Biochemist: The target is a CpsD/CapB family tyrosine-protein kinase from Turicibacter, possibly just one domain of it.

Target sequence: MKKSKKLEQQYQQVSECYRTLRTNLQYSVLDQEHKVFLFTSHELNNKMTSTIGHLGLMFAKIGKRVLIIEADLYRPRLHRFFNVNKEPGMSNVLLKENTTKEAIIEIEHNLHLLPSGRLVSNPHLVIESVKLNRLLSQLKLNYDVILITSPPMCFVNDATLLSTQVSGVLFLIDEGKSKIKKVKQCQKQLNQVNAHVIGAIMTNSTRNSAYYYDYV

Starting binder: MARTLEEAVEIIRAILARIQKLLKEIFGDDDDDDEADVLYVKPIDDESIDESAKELEDAERNGNSEAILSFEVSLRRRGKSSSRTLFVFVEFDD

This is the structural model for those sequences.
């Protein structure tokens, strides 16, 4: 049972780290009862999936009804983090192939996941502002907190569209990989659409972790 | 692995200096009419640097793989102040 004890210790350690992040987000947008947060970055950030997954768990543990949505329809990863199937999901719901009830997965008490869904040839056509707005308005009726992933902004502009439909945007910056000029470009792009960027998350602050992932 | 409180304070000060430099580069070098000034970067909720250093020291001593520090960033643009929250993941090495 050595493996089970190690997992319990890791869970406790992760929970402590994310408590502060949860608390600050909980109070960051005080004028909305149903909080929708978008997480994005310029390039692939290796902390995106774990940050959102653990944050969702922390909100659920204090009794909030939490939905995590994978809106990266190009390279989805949240289903692997939670060890569940990615289909049906976001793409299927937006294409009216499935209802949200059919697609949403219960991960734990108060923690649900809407995975990416089936791969589609044109994700930018599936994520469309009227359909997205309608979907999010419906989901807010059943959830206190909604956490949304997005593809990197260096790849596509989906995060810019998504940012117009959320309460706040959190931008992940890899201190070892992120180029300041590219982060500045992303900030200008989000400002142009009046996105509410409430803050940033800096990763790898003490040293550079050299992850090399395909951005295409 | 074990660090003195004084070493943890120096780590927090170095992080604050890097944050200030980064924010100046992101916001302060635009060619628009309206540059933003970084008024301050400080630990959130009126937490002192010493308190943040204590939290970092405690997290490392407890064997955590990382700590998450929170800072308030105040900006001024065209006489208007605005606030951002910056979260910094500090990874501990084995």
């Amino acid at each position: 049972m050595k493996k089970s004890k190690k997992l319990e210790q890791q869970y406790q350690q992760v929970s402590e780290c994310y408590r502060t992040l949860r608390t600050n987000l909980q109070y960051s947008v005080l004028d909305q009862e149903h909080k929708v947060f978008l997480f994005t970055s310029h390039e692939l950030n290796n902390k995106m999936t774990s940050t959102i997954g653990h944050l969702g768990l922390m909100f659920a543990k204090i009794g909030k009804r939490v939905l995590i949505i994978e809106a990266d329809l190009y390279r989805p990863r949240l289903h692997r983090f939670f060890n569940v199937n990615k289909e049906p999901g976001m793409s299927n719901v937006l294409l009216k192939e499935n209802t949200t009830k059919e697609a949403i997965i219960e991960i734990e008490h108060n923690l649900h996941l809407l995975p990416s869904g089936r791969l589609v040839s044109n994700p930018h056509l599936v994520i469309e502002s009227v359909k997205l707005n309608r979907l999010l308005s419906q989901l807010k009726l059943n959830y206190d907190v909604i956490l949304i992933t997005s593809p990197p902004m260096c790849f596509v502009n989906d995060a810019t569209l998504l940012s117009t439909q959320v309460s706040g945007v959190l931008f992940l910056i890899d201190e070892g990989k992120s180029k300041i000029k590219k982060v500045k470009q992303c900030q200008k792009q989000l400002n142009q659409v009046n996105a509410h960027v409430i803050g940033a998350i800096m990763t790898n602050s003490t040293r550079n972790s050299a992850y090399y992932y395909d951005y295409v | 692995m074990a660090r003195t409180l004084e070493e943890a304070v120096e780590i927090i000060r170095a992080i604050l200096a890097r944050i200030q430099k980064l924010l100046k580069e992101i916001f302060g070098d635009d060619d628009d009419d309206d540059e933003a000034d970084v008024l301050y970067v400080k630990p959130i909720d009126d937490e002192s640097i010493d308190e943040s250093a204590k939290e970092l020291e405690d997290a490392e001593r407890n064997g955590n793989s990382e700590a998450i520090l929170s800072f308030e960033v105040s900006l001024r643009r065209r006489g208007k102040s605005s606030s951002r929250t910056l979260f910094v993941f500090v990874e501990f090495d084995d």

Structural biologist: However plausible they seem, these structures and binding effects are predicted, not measured.

Biochemist: What do the binder replacements Phe87Gln and Phe89His do?

Structural biologist: Both sit in strand 3, with unknown contacts because the starting binder cannot be reliably placed on the target. The result is a predicted loss. Placement stays uncertain, so contacts cannot explain it.

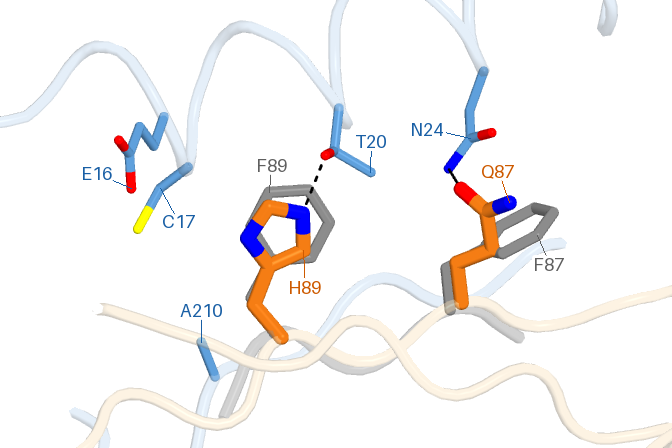
Phe87Gln and Phe89His near target Cys17, Thr20 and Asn24, with the old binder overlaid on the new pose, old side chains gray, new ones orange and target residues blue. Each close-up shows one of several predicted models, with close polar atoms joined by dashes; the text goes by what most predictions agree on, which may be fewer bonds.

Biochemist: And Ile26Glu in helix 1, with Asp93Tyr in the tail?

Structural biologist: Neither original residue has a known partner. This candidate also gives a predicted loss, with no dependable pose to interpret.

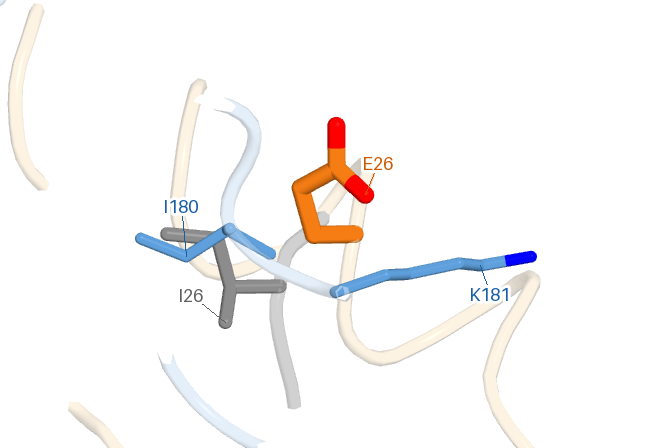
Ile26Glu near target Ile180 and Lys181, with the old binder overlaid on the new pose.

Biochemist: What about Ile19Arg in helix 1 and Glu66Asp in a loop?

Structural biologist: The old contacts are again unknown. A predicted loss follows, the interface remains unresolved, and the starting binder stays the parent sequence.

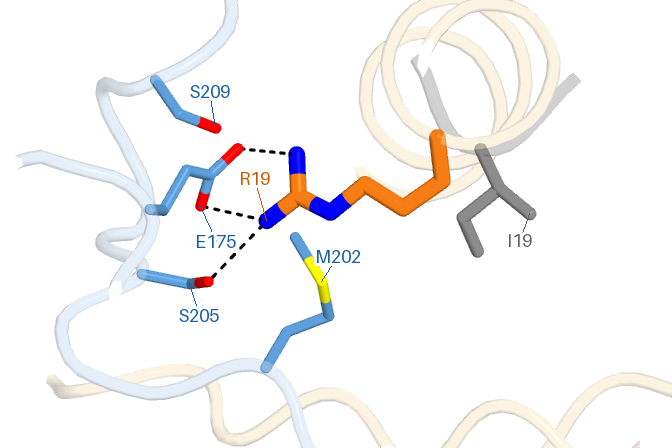
Ile19Arg near target Glu175, Met202, Ser205 and Ser209.

Biochemist: How does Ile44Ala, in a loop, fare with Glu91Ile in strand 3?

Structural biologist: Neither has assignable contacts beforehand. Together they bring a large predicted gain, and this becomes the parent sequence. Binder Ile91 rests against target Ile201 and forms backbone hydrogen bonds with target Met202 and Ser205, while binder Ala44 has no consistent partner. A branched, nonpolar side chain probably suits this strand pairing better than a charged one, though neither replacement is tested alone.

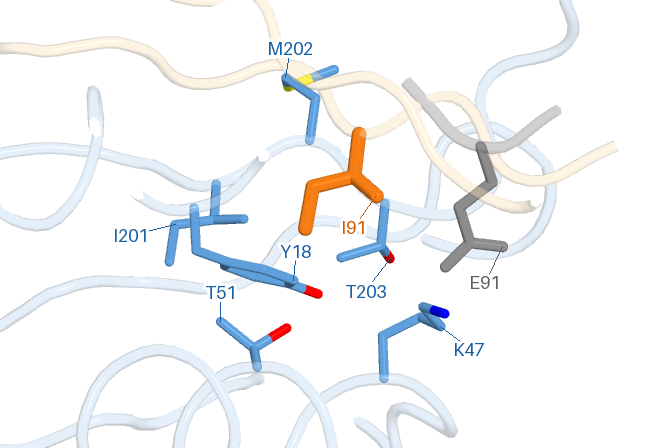
Glu91Ile near target Tyr18, Ile201, Met202 and Thr203, with the old binder overlaid on the new pose.

Biochemist: What happens with Asp93Ser and Asp94Pro in the tail?

Structural biologist: The aspartates form salt bridges with target Lys47 and Arg207, respectively. Replacing them yields a predicted gain, and both replacements carry forward. Binder Ser93 keeps a backbone bond to target Ser205 and hydrogen-bonds to target Asn204, while the proline makes no lasting contact. Binder Arg18 also gains target Tyr211 and Tyr212. These additions may outweigh the bridges, which often contribute little when exposed to water.

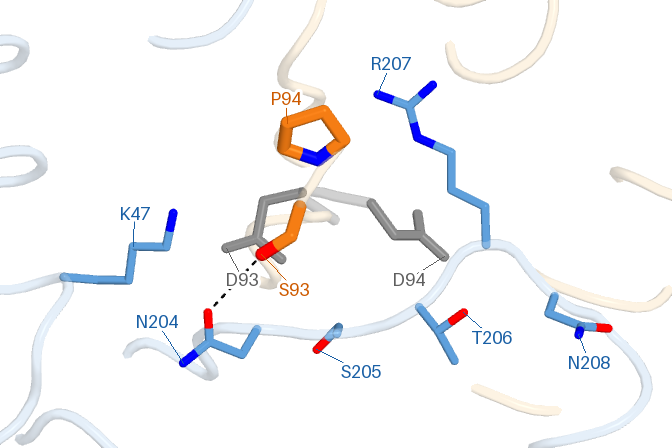
Asp93Ser and Asp94Pro near target Lys47, Asn204, Ser205 and Arg207.

Biochemist: And Arg18Leu with Glu66Ser?

Structural biologist: The arginine, in helix 1, forms a salt bridge with target Glu175 and lies against target Tyr211, Tyr212 and Tyr215. The glutamate only grazes the surface. This is a predicted loss. Serine meets target Cys17, but leucine gives up the bridge and target Tyr211 and Tyr212, suggesting that arginine's charge and reach matter.

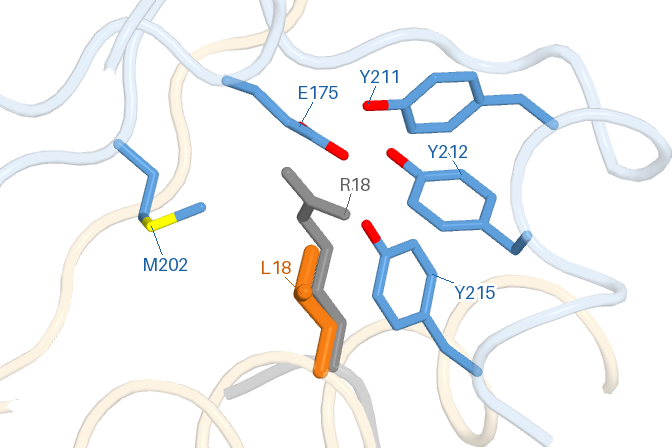
Arg18Leu near target Glu175, Tyr211, Tyr212 and Tyr215.

Biochemist: What do Ile11Val and Val90Gly do?

Structural biologist: The helix 1 isoleucine touches target Ser209 and Tyr212, and the strand 3 valine touches target Met202. The predicted loss is large, and the binder no longer has a reliable placement. Glycine may loosen the pairing strand while removing its packing, though the two effects cannot be separated.

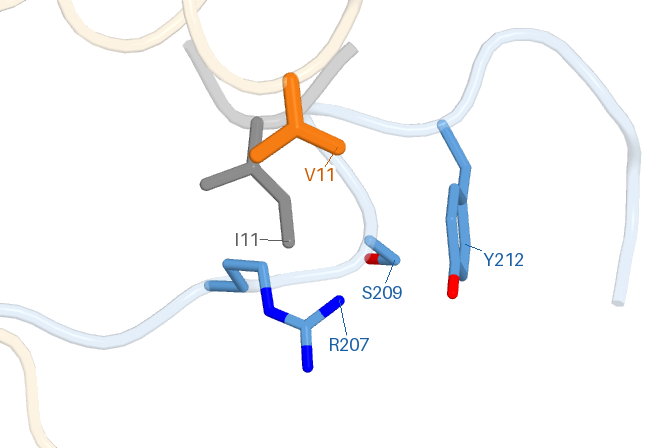
Ile11Val near target Arg207, Ser209 and Tyr212.

Biochemist: How about Arg18Trp with Asn64Leu?

Structural biologist: The arginine pairs with target Glu175 beside the tyrosines, while the loop asparagine brushes target Gln13 and Arg207. The candidate shows a predicted loss. Leucine settles against target Gln13, but tryptophan retains only target Tyr211. Aromatic bulk seems a poor substitute for the salt bridge.

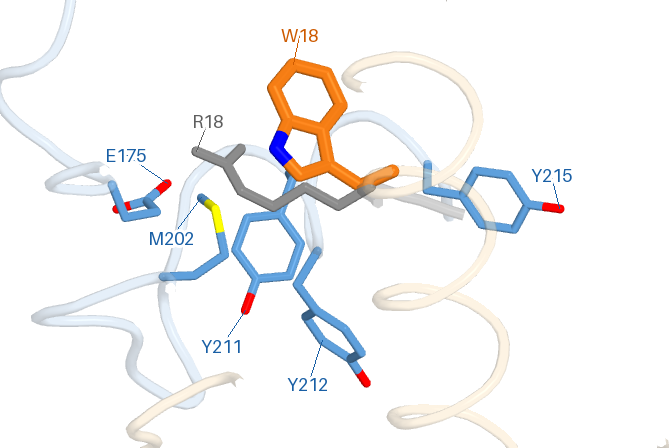
Arg18Trp near target Glu175, Tyr211, Tyr212 and Tyr215.

Biochemist: And Phe27Leu with Leu86Lys?

Structural biologist: The helix 1 phenylalanine contacts target Gln187, and the strand 3 leucine covers target Gly199. A large predicted loss results. Binder Leu27 preserves its contact, but the lysine trades packing for a hydrogen bond to the backbone of target Val197, and helix 1 sheds contacts elsewhere. Charge may be unwelcome where leucine lies against the target strand.

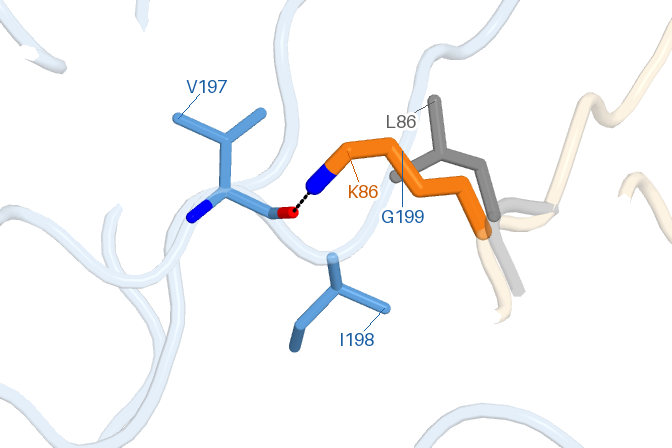
Leu86Lys near target Val197, Ile198 and Gly199.

Biochemist: What comes of Ile26Phe and Phe89Tyr?

Structural biologist: The isoleucine touches target Val183 and Gln187, and the phenylalanine nestles among target Leu21, Asn24, Leu170 and Ile201. They give a large predicted loss, leaving no trustworthy pose. That mostly nonpolar pocket may reject a hydroxyl, or the new ring on the helix may crowd the interface.

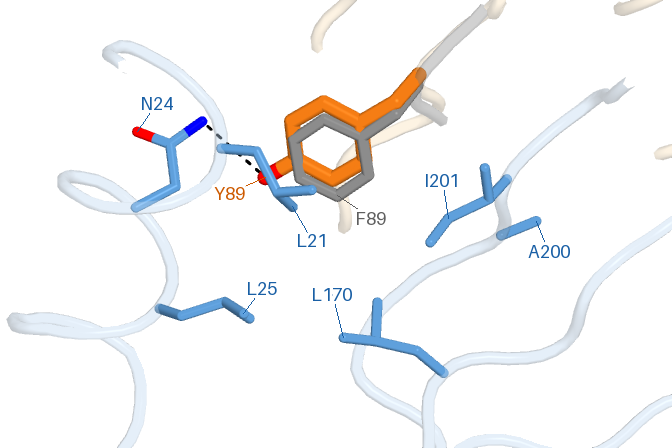
Phe89Tyr near target Leu21, Asn24, Leu170 and Ile201.

Biochemist: What about Ile11Phe and Ala14Glu, both in helix 1?

Structural biologist: Both original residues touch target Tyr212, and the isoleucine also meets target Ser209. Predicted binding is essentially unchanged, so the parent sequence stays. Phenylalanine reaches target Arg207, glutamate finds no stable partner, and neighboring helix residues lose some packing. This stretch appears to tolerate rearrangement.

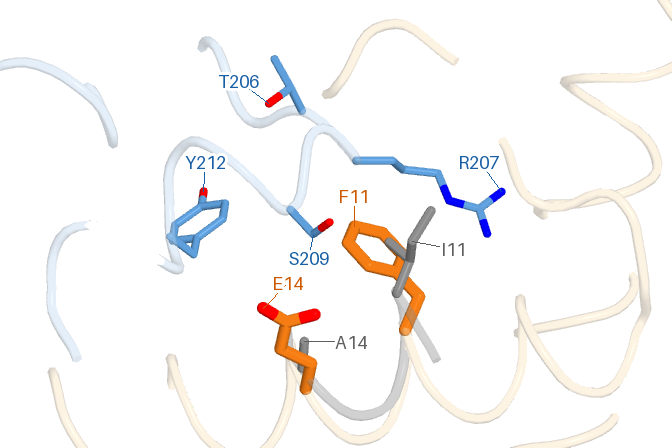
Ile11Phe and Ala14Glu near target Arg207, Ser209 and Tyr212.

Biochemist: And Phe89His with Phe92Leu, in strand 3?

Structural biologist: Binder Phe89 fills the nonpolar pocket, while binder Phe92 lies along target Ser205, Thr206 and Arg207. Here there is a predicted loss. Histidine keeps the backbone pairing but loses target Leu170 and Ile201. Leucine loses target Thr206 and adds a backbone hydrogen bond to target Arg207. The smaller, polar ring probably fills the pocket less well.

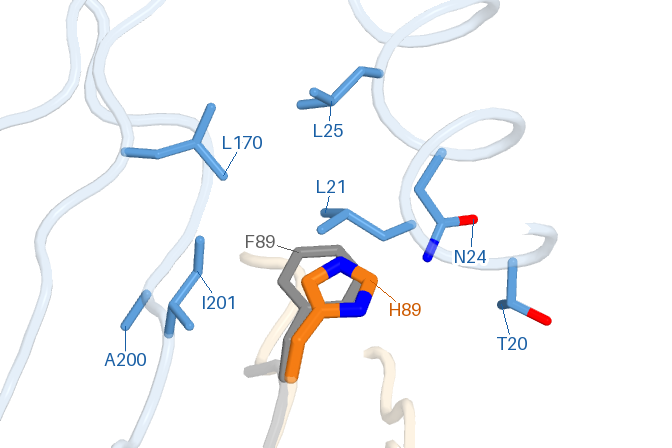
Phe89His near target Leu21, Asn24, Leu170 and Ile201.

Biochemist: How do Asp32Ser and Phe87Gln fare?

Structural biologist: The loop aspartate forms a salt bridge with target Lys188. The phenylalanine leans on target Asn24 and pairs its backbone with target Ile198 and Ala200. The outcome is a predicted loss. Those backbone bonds survive, but both side-chain contacts vanish and the binder shifts, so either replacement could be responsible.

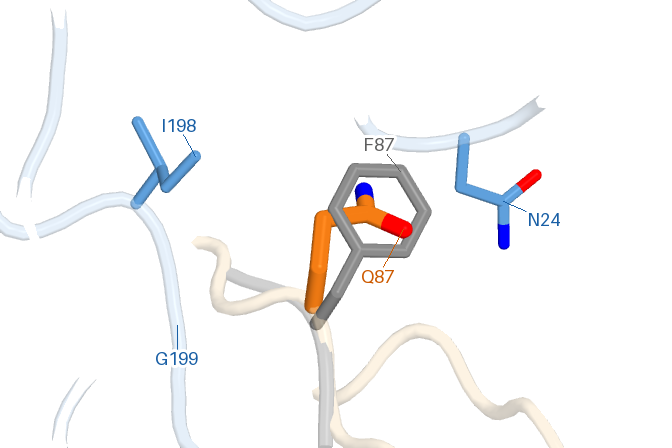
Phe87Gln near target Asn24, Ile198 and Gly199.

Biochemist: What about the loop replacements Gly28Ala and Asp45Asn?

Structural biologist: The glycine backbone hydrogen-bonds to target Lys184, and the aspartate skims target Thr20 and Asn24. A predicted gain makes this the parent sequence. Both positions keep the same contacts. Binder Arg18 gains a hydrogen bond to the backbone of target Ser209, while nearby helix residues lose packing against target Ser209 and Tyr212. The contacts do not clearly explain the gain.

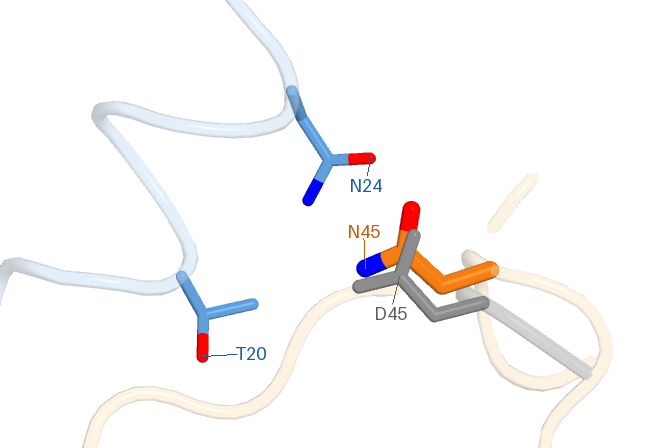
Asp45Asn near target Thr20 and Asn24.

Biochemist: And Ile26Leu with Phe89Leu?

Structural biologist: The isoleucine now touches target Ile180, Val183 and Gln187, and the phenylalanine occupies its pocket. The pair produces a predicted loss. Binder Leu26 exchanges target Gln187 for Lys184, while binder Leu89 loses target Asn24 and Leu170. Although binder Phe87 picks up the latter, being nonpolar seems insufficient at position 89 without the ring's size and shape.

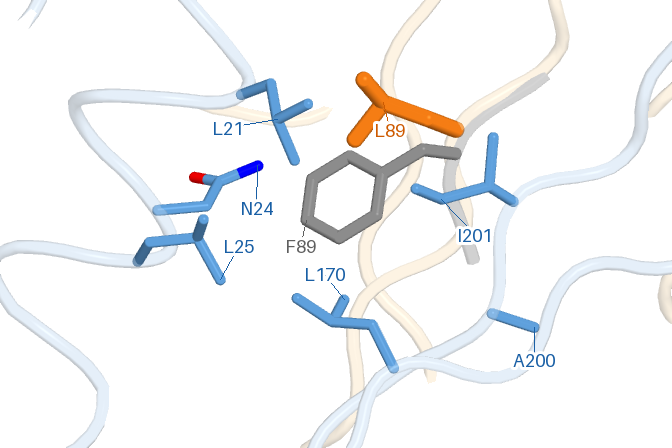
Phe89Leu near target Leu21, Asn24, Leu170 and Ile201.

Biochemist: What do Phe27Val and Leu86Val do?

Structural biologist: The originals contact target Gln187 and Gly199, respectively. This candidate gives a predicted loss. Binder Val27 has no persistent contact, and binder Val86 moves onto target Ile198. Valine may be too short to preserve the original packing.

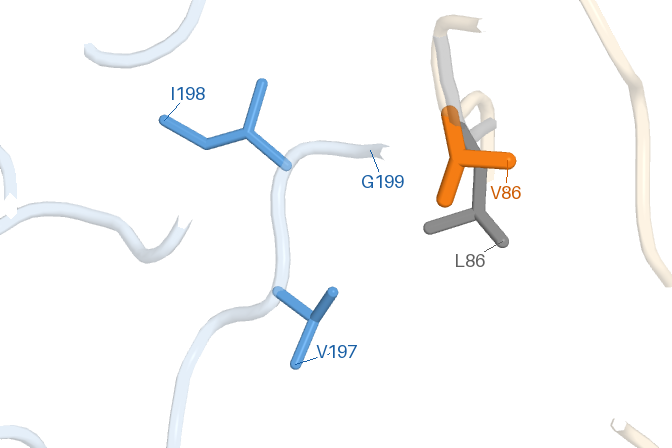
Leu86Val near target Val197, Ile198 and Gly199.

Biochemist: Which candidate is best overall?

Structural biologist: The one carrying Gly28Ala, Ile44Ala, Asp45Asn, Glu91Ile, Asp93Ser and Asp94Pro. It has a confidently modelled interface and a large predicted gain over the start.

Final binder: MARTLEEAVEIIRAILARIQKLLKEIFADDDDDDEADVLYVKPANDESIDESAKELEDAERNGNSEAILSFEVSLRRRGKSSSRTLFVFVIFSP

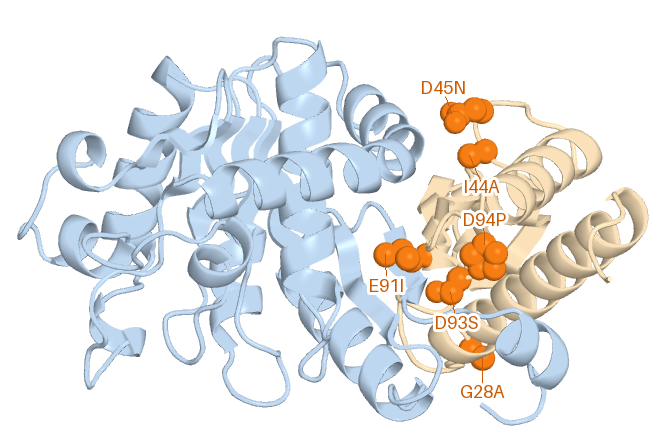
The final complex, with the target pale blue, the binder pale orange and side chains that differ from the start as orange spheres.

Biochemist: So what does this target want from a binder?

Structural biologist: The predictions favor a strand whose backbone pairs with target Ile198, Ala200, Met202 and Ser205. Along it, they favor binder Phe89 in the pocket around target Leu21, Leu170 and Ile201, a branched nonpolar residue at binder position 91, and packing from binder Leu86, Phe87, Val90 and Phe92. In the tail, serine and proline are preferred over two aspartates.

Beyond the strand, the favored design sets nonpolar binder Leu22, Ile26 and Phe27 against the target helix bearing Ile180 and Gln187. It also matches charges, pairing binder Arg18 with target Glu175 and binder Asp32 with target Lys188.

The predictions discourage tyrosine, histidine or leucine at binder position 89, lysine at 86, glutamine at 87, glycine at 90 and nonpolar substitutes for Arg18. Because the replacements come in pairs, each single-position preference remains an inference.